Side-chain changes in a minibinder against a gammaproteobacterial acetyltransferase

The target was an acetyltransferase from Gammaproteobacteria, possibly a single domain of a larger protein.

Target sequence: MQLTDFTEVDYPTLINWIRSEELNYLWGGPLYRYPITCQQIAQHCGKDGIYPYLLTIKGEAAGYAELCRESESQYRVCRVFIADRYKGRGYAKQMLQLLVELAKDKFDAQTLTLAVFEHNVVALNLYRALGFQSMAEERCRLPNNEVWPLLRMEKRL

Starting binder, 63 residues: MFAELNSAELQRLVEIGSRRYDRAEAAGDRAEMREVRSLFADFGIDFDSNYAAWREQQREARR

Computed backbone of the complex, before any changes:
């Protein structure tokens, strides 16, 4: 298992993973207009401070994540995705562990940040186990007025 | 596995799914209707109540 730089040859893989407008929006918000195109990916990934990675398992593409620079010493984990056939096997945890080491080794990052909805108990427990702590909360609202607390979490490296 | 979304983005997500559900219903495509409901259940979103709220918002917007 390893993280490799996500490059142009990998763009079709991401496009094939994000197969619905709903998944596109849930995964990346308004970043990409569905259907995702190579041009859109090139525009985003070419921006300064955006560092996209492909997760591979025995040479097979299994996931995607970004490190996004927020400051000289603070990086955000963004757009985490695990392909369906690899879900539920602990690979998200391993990918995050690799991202933590990459941020330290390549960028001398002092802090990693991320956000997670409070009701996503599985992910929240995973991030806590990896040493992330909740630092702030935003109250997000669905059309039915249900409130989804969004926790902004931080790990010192 | 999913990104953070603010309130506007959550509302947009529900709009996207609701329009897909409406198109499926108009086409008589029950399998597609079930797929939309299943997808939102996987997201942890109660589709029926959010769809009803979205439908009401559309009706109010047309007044």
């Amino acid at each position: 298992m390893q993280l490799t730089d996500f490059t142009e040859v990998d763009y079709p893989t991401l496009i094939n993973w994000i197969r619905s407008e709903e998944l596109n929006y849930l995964w990346g918000g308004p970043l990409y207009r569905y259907p995702i195109t190579c041009q859109q990916i090139a525009q985003h990934c070419g921006k300064d401070g955006i560092y996209p990675y492909l997760l591979t398992i025995k040479g097979e593409a299994a996931g995607y994540a970004e490190l996004c620079r927020e400051s000289e010493s603070q990086y955000r984990v963004c757009r985490v995705f695990i392909a369906d056939r690899y879900k539920g096997r602990g690979y998200a945890k391993q990918m995050l562990q690799l991202l933590v080491e990459l941020a330290k080794d390549k960028f001398d990052a002092q802090t990693l940040t991320l956000a997670v909805f409070e009701h996503n108990v599985v992910a929240l427990n995973l991030y806590r186990a990896l040493g992330f702590q909740s630092m702030a909360e935003e109250r997000c609202r669905l059309p039915n007025n249900e409130v989804w607390p969004l926790l902004r979490m931080e790990k010192r490296l | 596995m999913f990104a953070e979304l603010n309130s506007a983005e959550l509302q947009r997500l529900v709009e996207i799914g609701s329009r897909r559900y409406d198109r499926a219903e108009a086409a008589g495509d029950r399998a597609e209707m079930r797929e939309v409901r299943s997808l939102f259940a996987d997201f942890g979103i109660d589709f029926d109540s959010n769809y009803a709220a979205w439908r009401e918002q559309q009706r109010e917007a047309r007044r």

The site on the target included a helix bearing Glu21, Glu22, Leu23, Tyr25 and Leu26, strands bearing Arg76, Phe117, Leu142 and Trp148, and a loop bearing Pro143 and Asn144. The binder met it with an N-terminal loop, three helices and the loop ahead of the third helix. Every structure here was modelled, and any gain, loss or retention of binding was assessed by computation rather than measured. Each step was made on the current lead, the best design up to that point, and compared with it.

Step 1, p.Arg12Phe, was computed to be strongly unfavorable. Arg12, in the binder's first helix, had rested against target Tyr25 near the acidic Glu21. The variant could not be placed reliably on the target, so its contacts were unknown. A flexible, positively charged side chain may suit this spot better than a rigid ring.

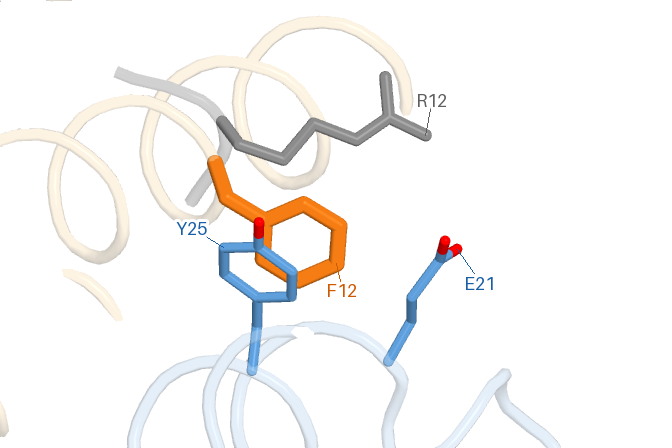
Binder p.Arg12Phe, laid onto the earlier design's pose near target Glu21 and Tyr25, with the old side chain gray, the new one orange and target residues blue. Here and below, any dashes link polar atoms that lie close in one sampled model; the discussion ignores those that don't recur across predictions.

In step 2, p.Gln11His was computed to be favorable and became the current lead. Gln11, in the first helix, had touched only target Pro143, whereas histidine reached Leu142 as well. Next door, binder Arg12 gained a salt bridge to target Glu21. Either the broader contact of the flat ring or the new charge pair could have contributed.

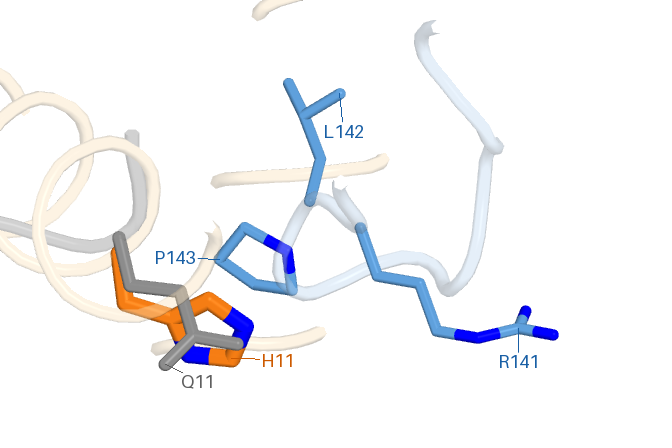
Binder p.Gln11His beside target Arg141, Leu142 and Pro143.

Step 3 introduced p.Glu9Gln, with essentially no computed effect. Like glutamate, glutamine at this first-helix position lay against target Tyr25 and Pro30. The two are nearly identical in shape, so the negative charge appeared dispensable. The current lead kept Glu9.

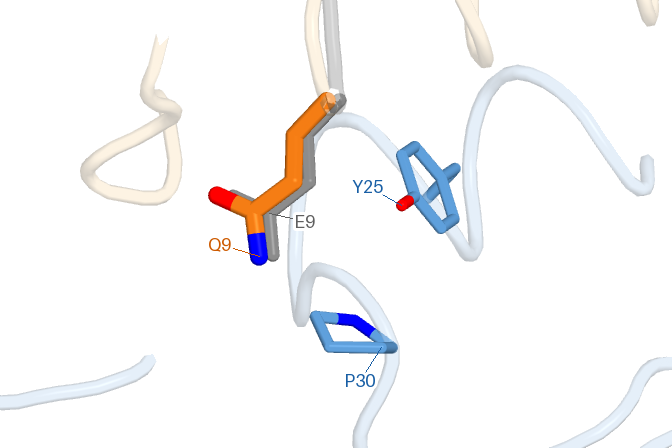
Binder p.Glu9Gln with target Tyr25 and Pro30.

For step 4, p.Arg20Tyr, the computed outcome was strongly unfavorable. Arg20, further along the first helix, had formed a salt bridge with target Glu22. Tyrosine still touched that glutamate but had no positive charge to offer it, and the bridge from binder Arg12 to target Glu21 also vanished. Losing both charge pairs along this acidic edge was a plausible cause.

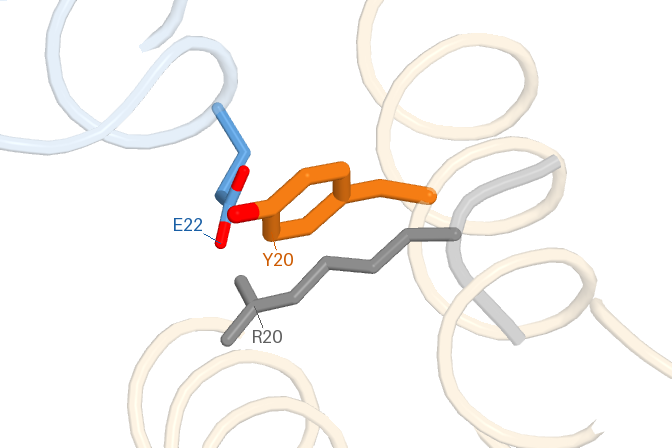
Binder p.Arg20Tyr next to target Glu22.

Step 5, p.Ile45Ser, was computed to be unfavorable. From the loop before the binder's third helix, Ile45 had covered target Leu142 and Trp148. Serine retained Trp148 and hydrogen-bonded to target Glu146, but lost Leu142, while several contacts elsewhere were rearranged. A small polar group apparently could not replace nonpolar bulk on this hydrophobic patch.

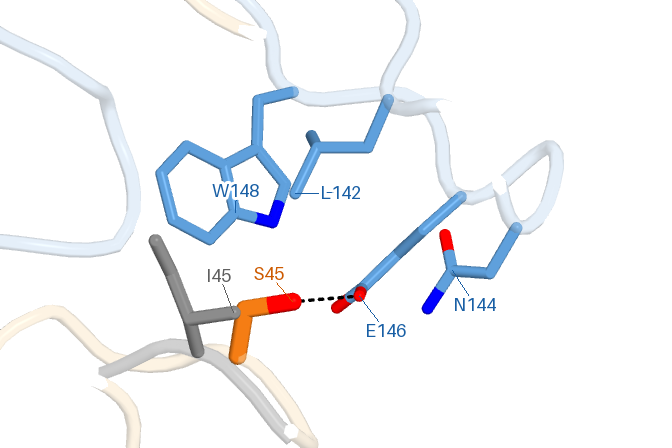
Binder p.Ile45Ser among target Leu142, Asn144, Glu146 and Trp148.

In step 6, p.Leu13Phe was computed to be strongly unfavorable. Leu13, in the first helix, had nestled against target Glu22 and Tyr25. With phenylalanine, no dependable binding arrangement emerged. The fit between the two helices may have depended on the particular shape of leucine.

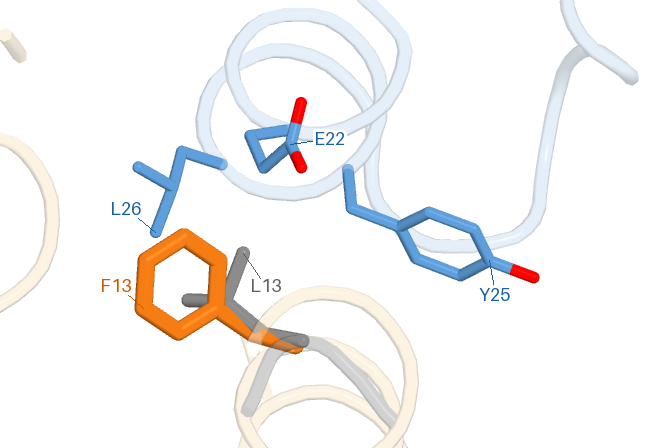
Binder p.Leu13Phe with target Glu22, Tyr25 and Leu26.

The mutation in step 7 was p.Val14Phe, which was computed to be strongly unfavorable. Both side chains at this first-helix position touched target Pro143, so the ring found no new partner. Meanwhile binder Ile45 and Asn50 both lost contact with target Leu142. The extra bulk may have pushed this part of the target away from the binder.

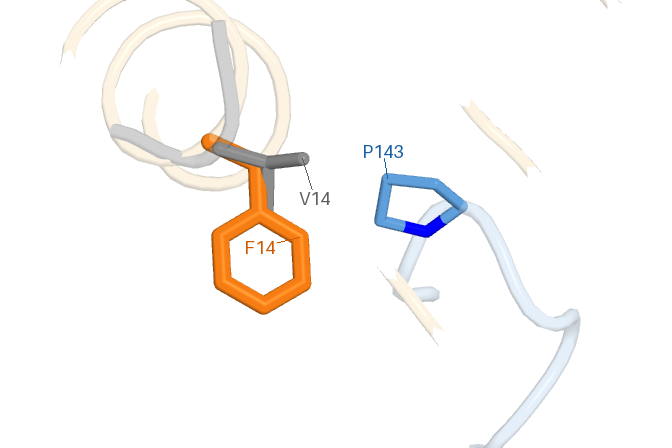
Binder p.Val14Phe against target Pro143.

Step 8, p.Phe2Tyr, was computed to be about neutral. In the N-terminal loop, Phe2 had touched target Leu26, and tyrosine extended to Phe117 and Trp148 too. The wider aromatic contact brought no predicted benefit, and the current lead retained phenylalanine.

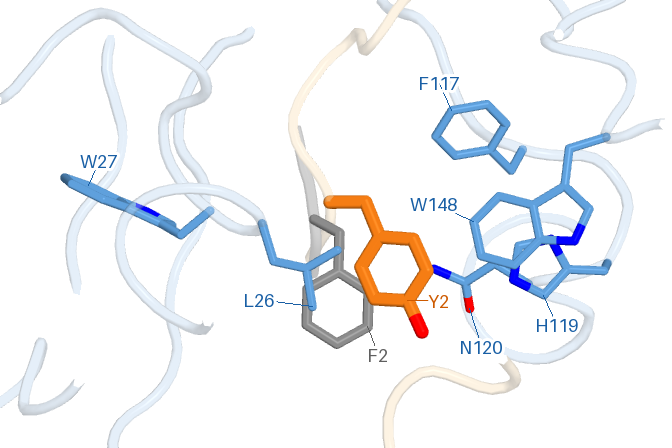
Binder p.Phe2Tyr near target Leu26, Phe117 and Trp148.

In step 9, p.Asn50Gln was computed to be unfavorable. Asn50, in the third helix, had lain against target Leu142 and Asn144 and hydrogen-bonded to the Asn144 backbone. Glutamine preserved all of this and added hydrogen bonds to Asn144 and Glu146. The contacts did not explain the result, although a longer side chain generally gives up more freedom when fixed in place.

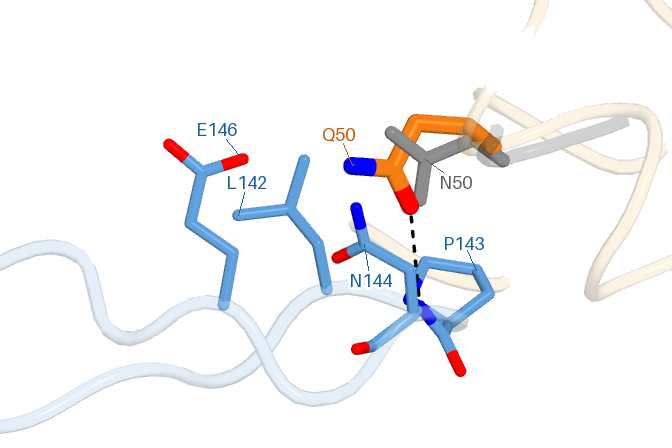
Binder p.Asn50Gln with target Leu142, Pro143, Asn144 and Glu146.

Step 10 made p.Glu9Tyr, and the computed effect was unfavorable. Tyrosine kept target Tyr25, left Pro30, reached Leu26, Gly29 and Phe117, and hydrogen-bonded to the Leu26 backbone. However, the binder shifted on the target, and its Ala3 lost a backbone-to-backbone hydrogen bond with target Leu26. Accommodating the ring seemed to come at the expense of the N-terminal loop.

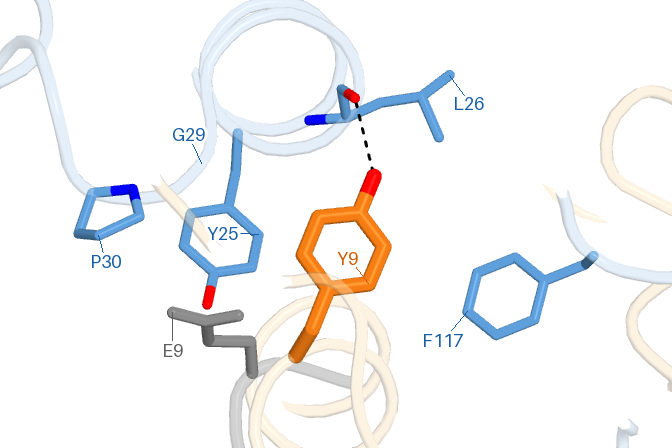
Binder p.Glu9Tyr among target Tyr25, Leu26, Gly29, Pro30 and Phe117.

Step 11 combined p.His11Ala+p.Leu39Phe. The pair was computed to be favorable, and both mutations entered the current lead. Alanine gave up the histidine's contact with target Leu142 and only grazed Pro143. In the binder's second helix, Leu39 had touched just target Glu22, while phenylalanine spread across Leu23 and Leu26 as well. Covering those leucines with a ring was an appealing explanation, but neither mutation was tested alone, so the credit could not be divided.

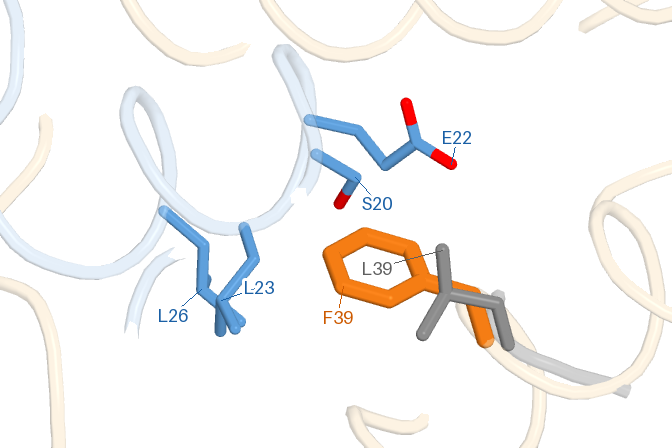
Binder p.Leu39Phe near target Ser20, Glu22, Leu23 and Leu26.

In step 12, p.Phe2Tyr+p.Leu13Met was computed to be strongly unfavorable. Phe2 had by then only brushed target Leu26 and Val80, and tyrosine sat more firmly on Leu26. Leu13 had spanned target Glu22, Tyr25 and Leu26, but methionine held only Leu26. Since p.Phe2Tyr alone had been about neutral, suspicion fell on the methionine, though that earlier comparison used a different lead.

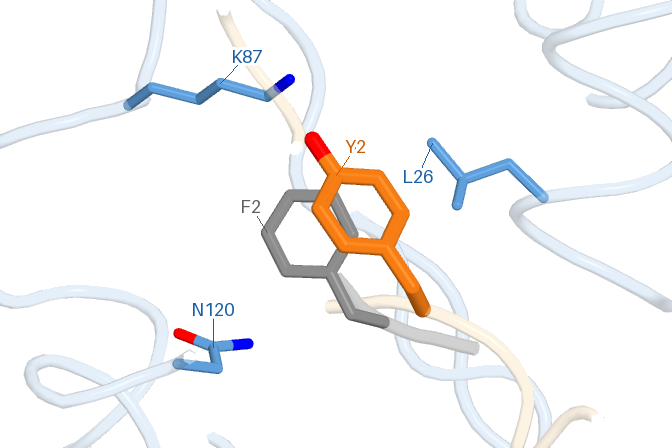
Binder p.Phe2Tyr near target Leu26, Lys87 and Asn120.

Step 13 applied p.Glu9Gln to the current lead, leaving predicted binding about the same. Glutamine stayed against target Tyr25 but no longer reached Pro30. Neither the charge nor the proline contact seemed essential, and Glu9 remained in place.

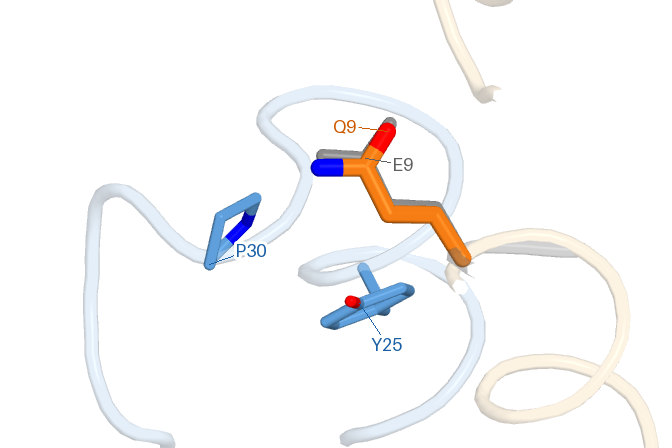
Binder p.Glu9Gln beside target Tyr25 and Pro30.

At the same position, step 14's p.Glu9Met was computed to be unfavorable. Methionine kept target Tyr25 and exchanged Pro30 for Gly29, while binder Glu4 lost contact with target Ala115. Glutamine had given up Pro30 without penalty, so that loss was an unlikely explanation. Together with the tyrosine result, this suggested a preference for a flexible side chain with a polar tip.

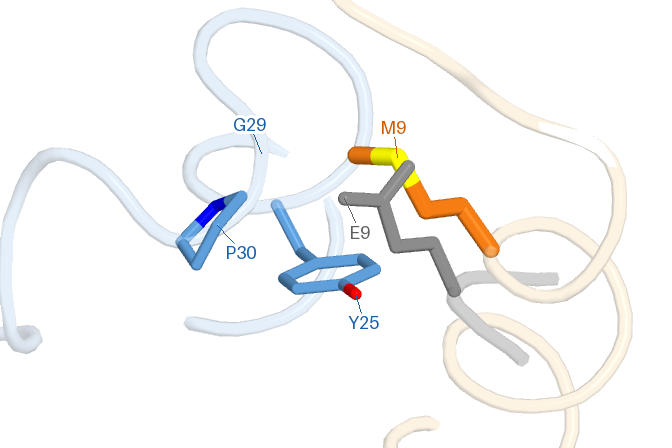
Binder p.Glu9Met with target Tyr25, Gly29 and Pro30.

Step 15, p.Glu9Val+p.Leu13Ile, was computed to be strongly unfavorable. Valine lost target Pro30 and scarcely reached Tyr25. Isoleucine held target Tyr25 and Leu26 but lost Glu22, and binder Ser7 no longer hydrogen-bonded to the backbone of target Arg141. Both new residues branch close to the backbone, which tends to suit helices poorly, but their separate effects were unknown.

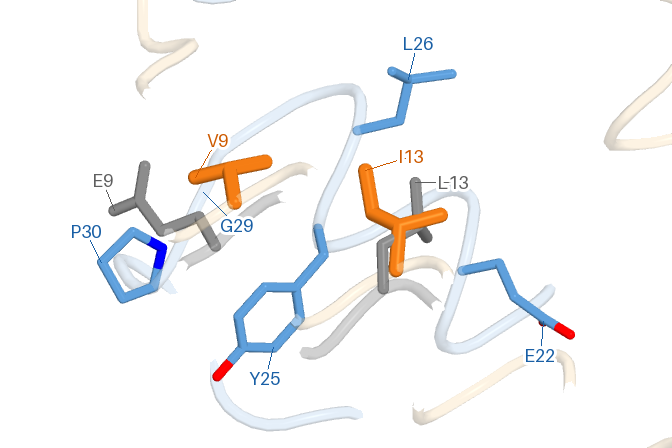
Binder p.Glu9Val+p.Leu13Ile facing target Glu22, Tyr25, Leu26, Gly29 and Pro30.

For step 16, p.Ser49Leu, the computed result was unfavorable. Ser49, in the third helix, had hydrogen-bonded to target Asn144. Leucine has no side-chain donor or acceptor and made only a glancing contact there. The loss of a polar partner for the asparagine probably accounted for the decline.

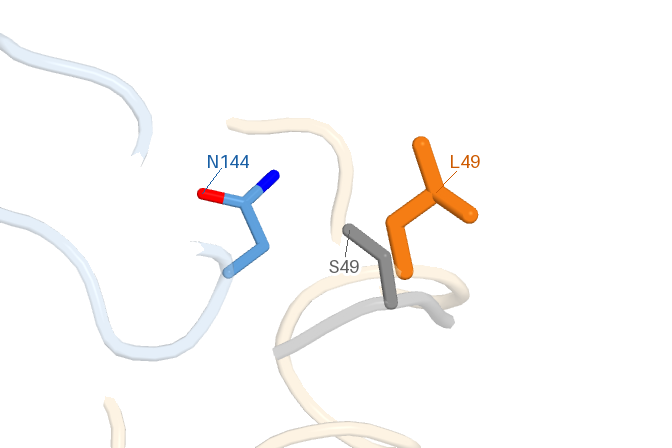
Binder p.Ser49Leu next to target Asn144.

In step 17, p.Leu5Val+p.Arg20Tyr was computed to be strongly unfavorable. Leu5, in the N-terminal loop, had leaned on target Leu26, and Arg20 had formed its salt bridge with target Glu22. The variant's position on the target was too uncertain to assign contacts. Because p.Arg20Tyr alone had been strongly unfavorable on an earlier lead, it may have been sufficient here, leaving the effect of valine open.

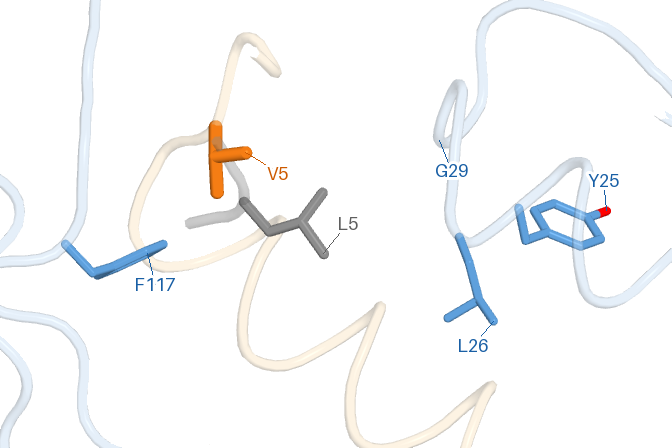
Binder p.Leu5Val near target Tyr25, Leu26, Gly29 and Phe117.

Step 18, p.Ile45Met, was computed to be favorable and became the current lead. Methionine covered the same target residues as isoleucine, Leu142 and Trp148. Binder Ser7 also came to rest against target Arg141, and binder Leu10 against Trp148, though the latter contact had appeared in unfavorable variants too. Unlike serine, methionine kept this loop position hydrophobic, and its longer, more flexible chain may have fitted the patch better than isoleucine.

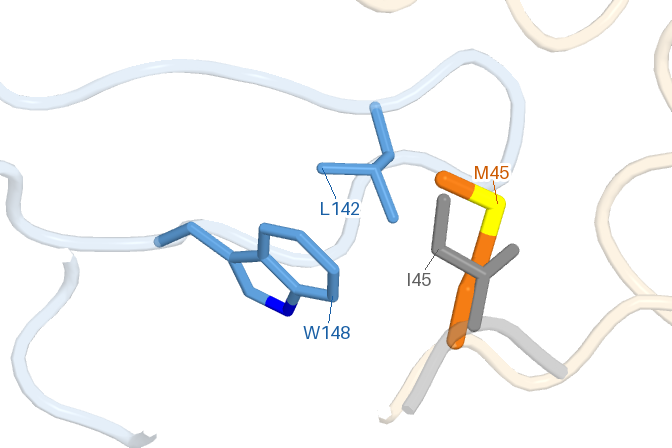
Binder p.Ile45Met against target Leu142 and Trp148.

That design was the best overall. It differed from the start by p.Gln11Ala+p.Leu39Phe+p.Ile45Met, a combination computed to be strongly favorable, and its interface was predicted with confidence.

Final binder: MFAELNSAELARLVEIGSRRYDRAEAAGDRAEMREVRSFFADFGMDFDSNYAAWREQQREARR

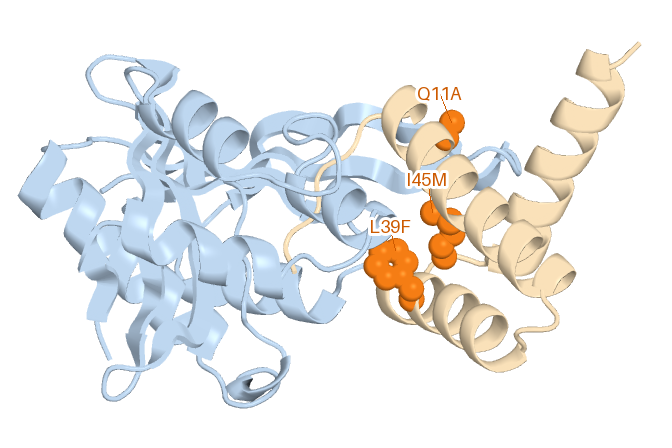
The whole final complex, with the target pale blue, the binder pale orange and the side chains that differ from the start as orange spheres.

For this target, the predictions favored hydrophobic cover on two patches. Target Leu23, Tyr25 and Leu26 were met by binder Leu13 and Phe39, the latter introduced alongside a small alanine at position 11. Target Phe117, Leu142 and Trp148 were met by binder Leu10, Phe43 and Met45, with methionine preferred over isoleucine at position 45 and serine disfavored. Around these patches, the predictions favored arginine at binder position 20 for target Glu22, arginine over phenylalanine at 12, and the short polar Ser49 and Asn50 for target Asn144. Binder position 9 accepted glutamate or glutamine, and position 2 either phenylalanine or tyrosine. Binder Glu4, paired with target Arg76, and Ser7, bonded to the target Arg141 backbone, also contributed contacts but were never varied.

The predictions argued against aromatic rings at binder positions 9, 12, 13, 14 and 20, methionine at 9, leucine at 49 and lengthening Asn50. Every variant that replaced Leu13 fared much worse, although only phenylalanine was tested alone. Extra contacts or hydrogen bonds did not reliably improve predicted binding, so a substitution was best judged by what happened across the whole interface.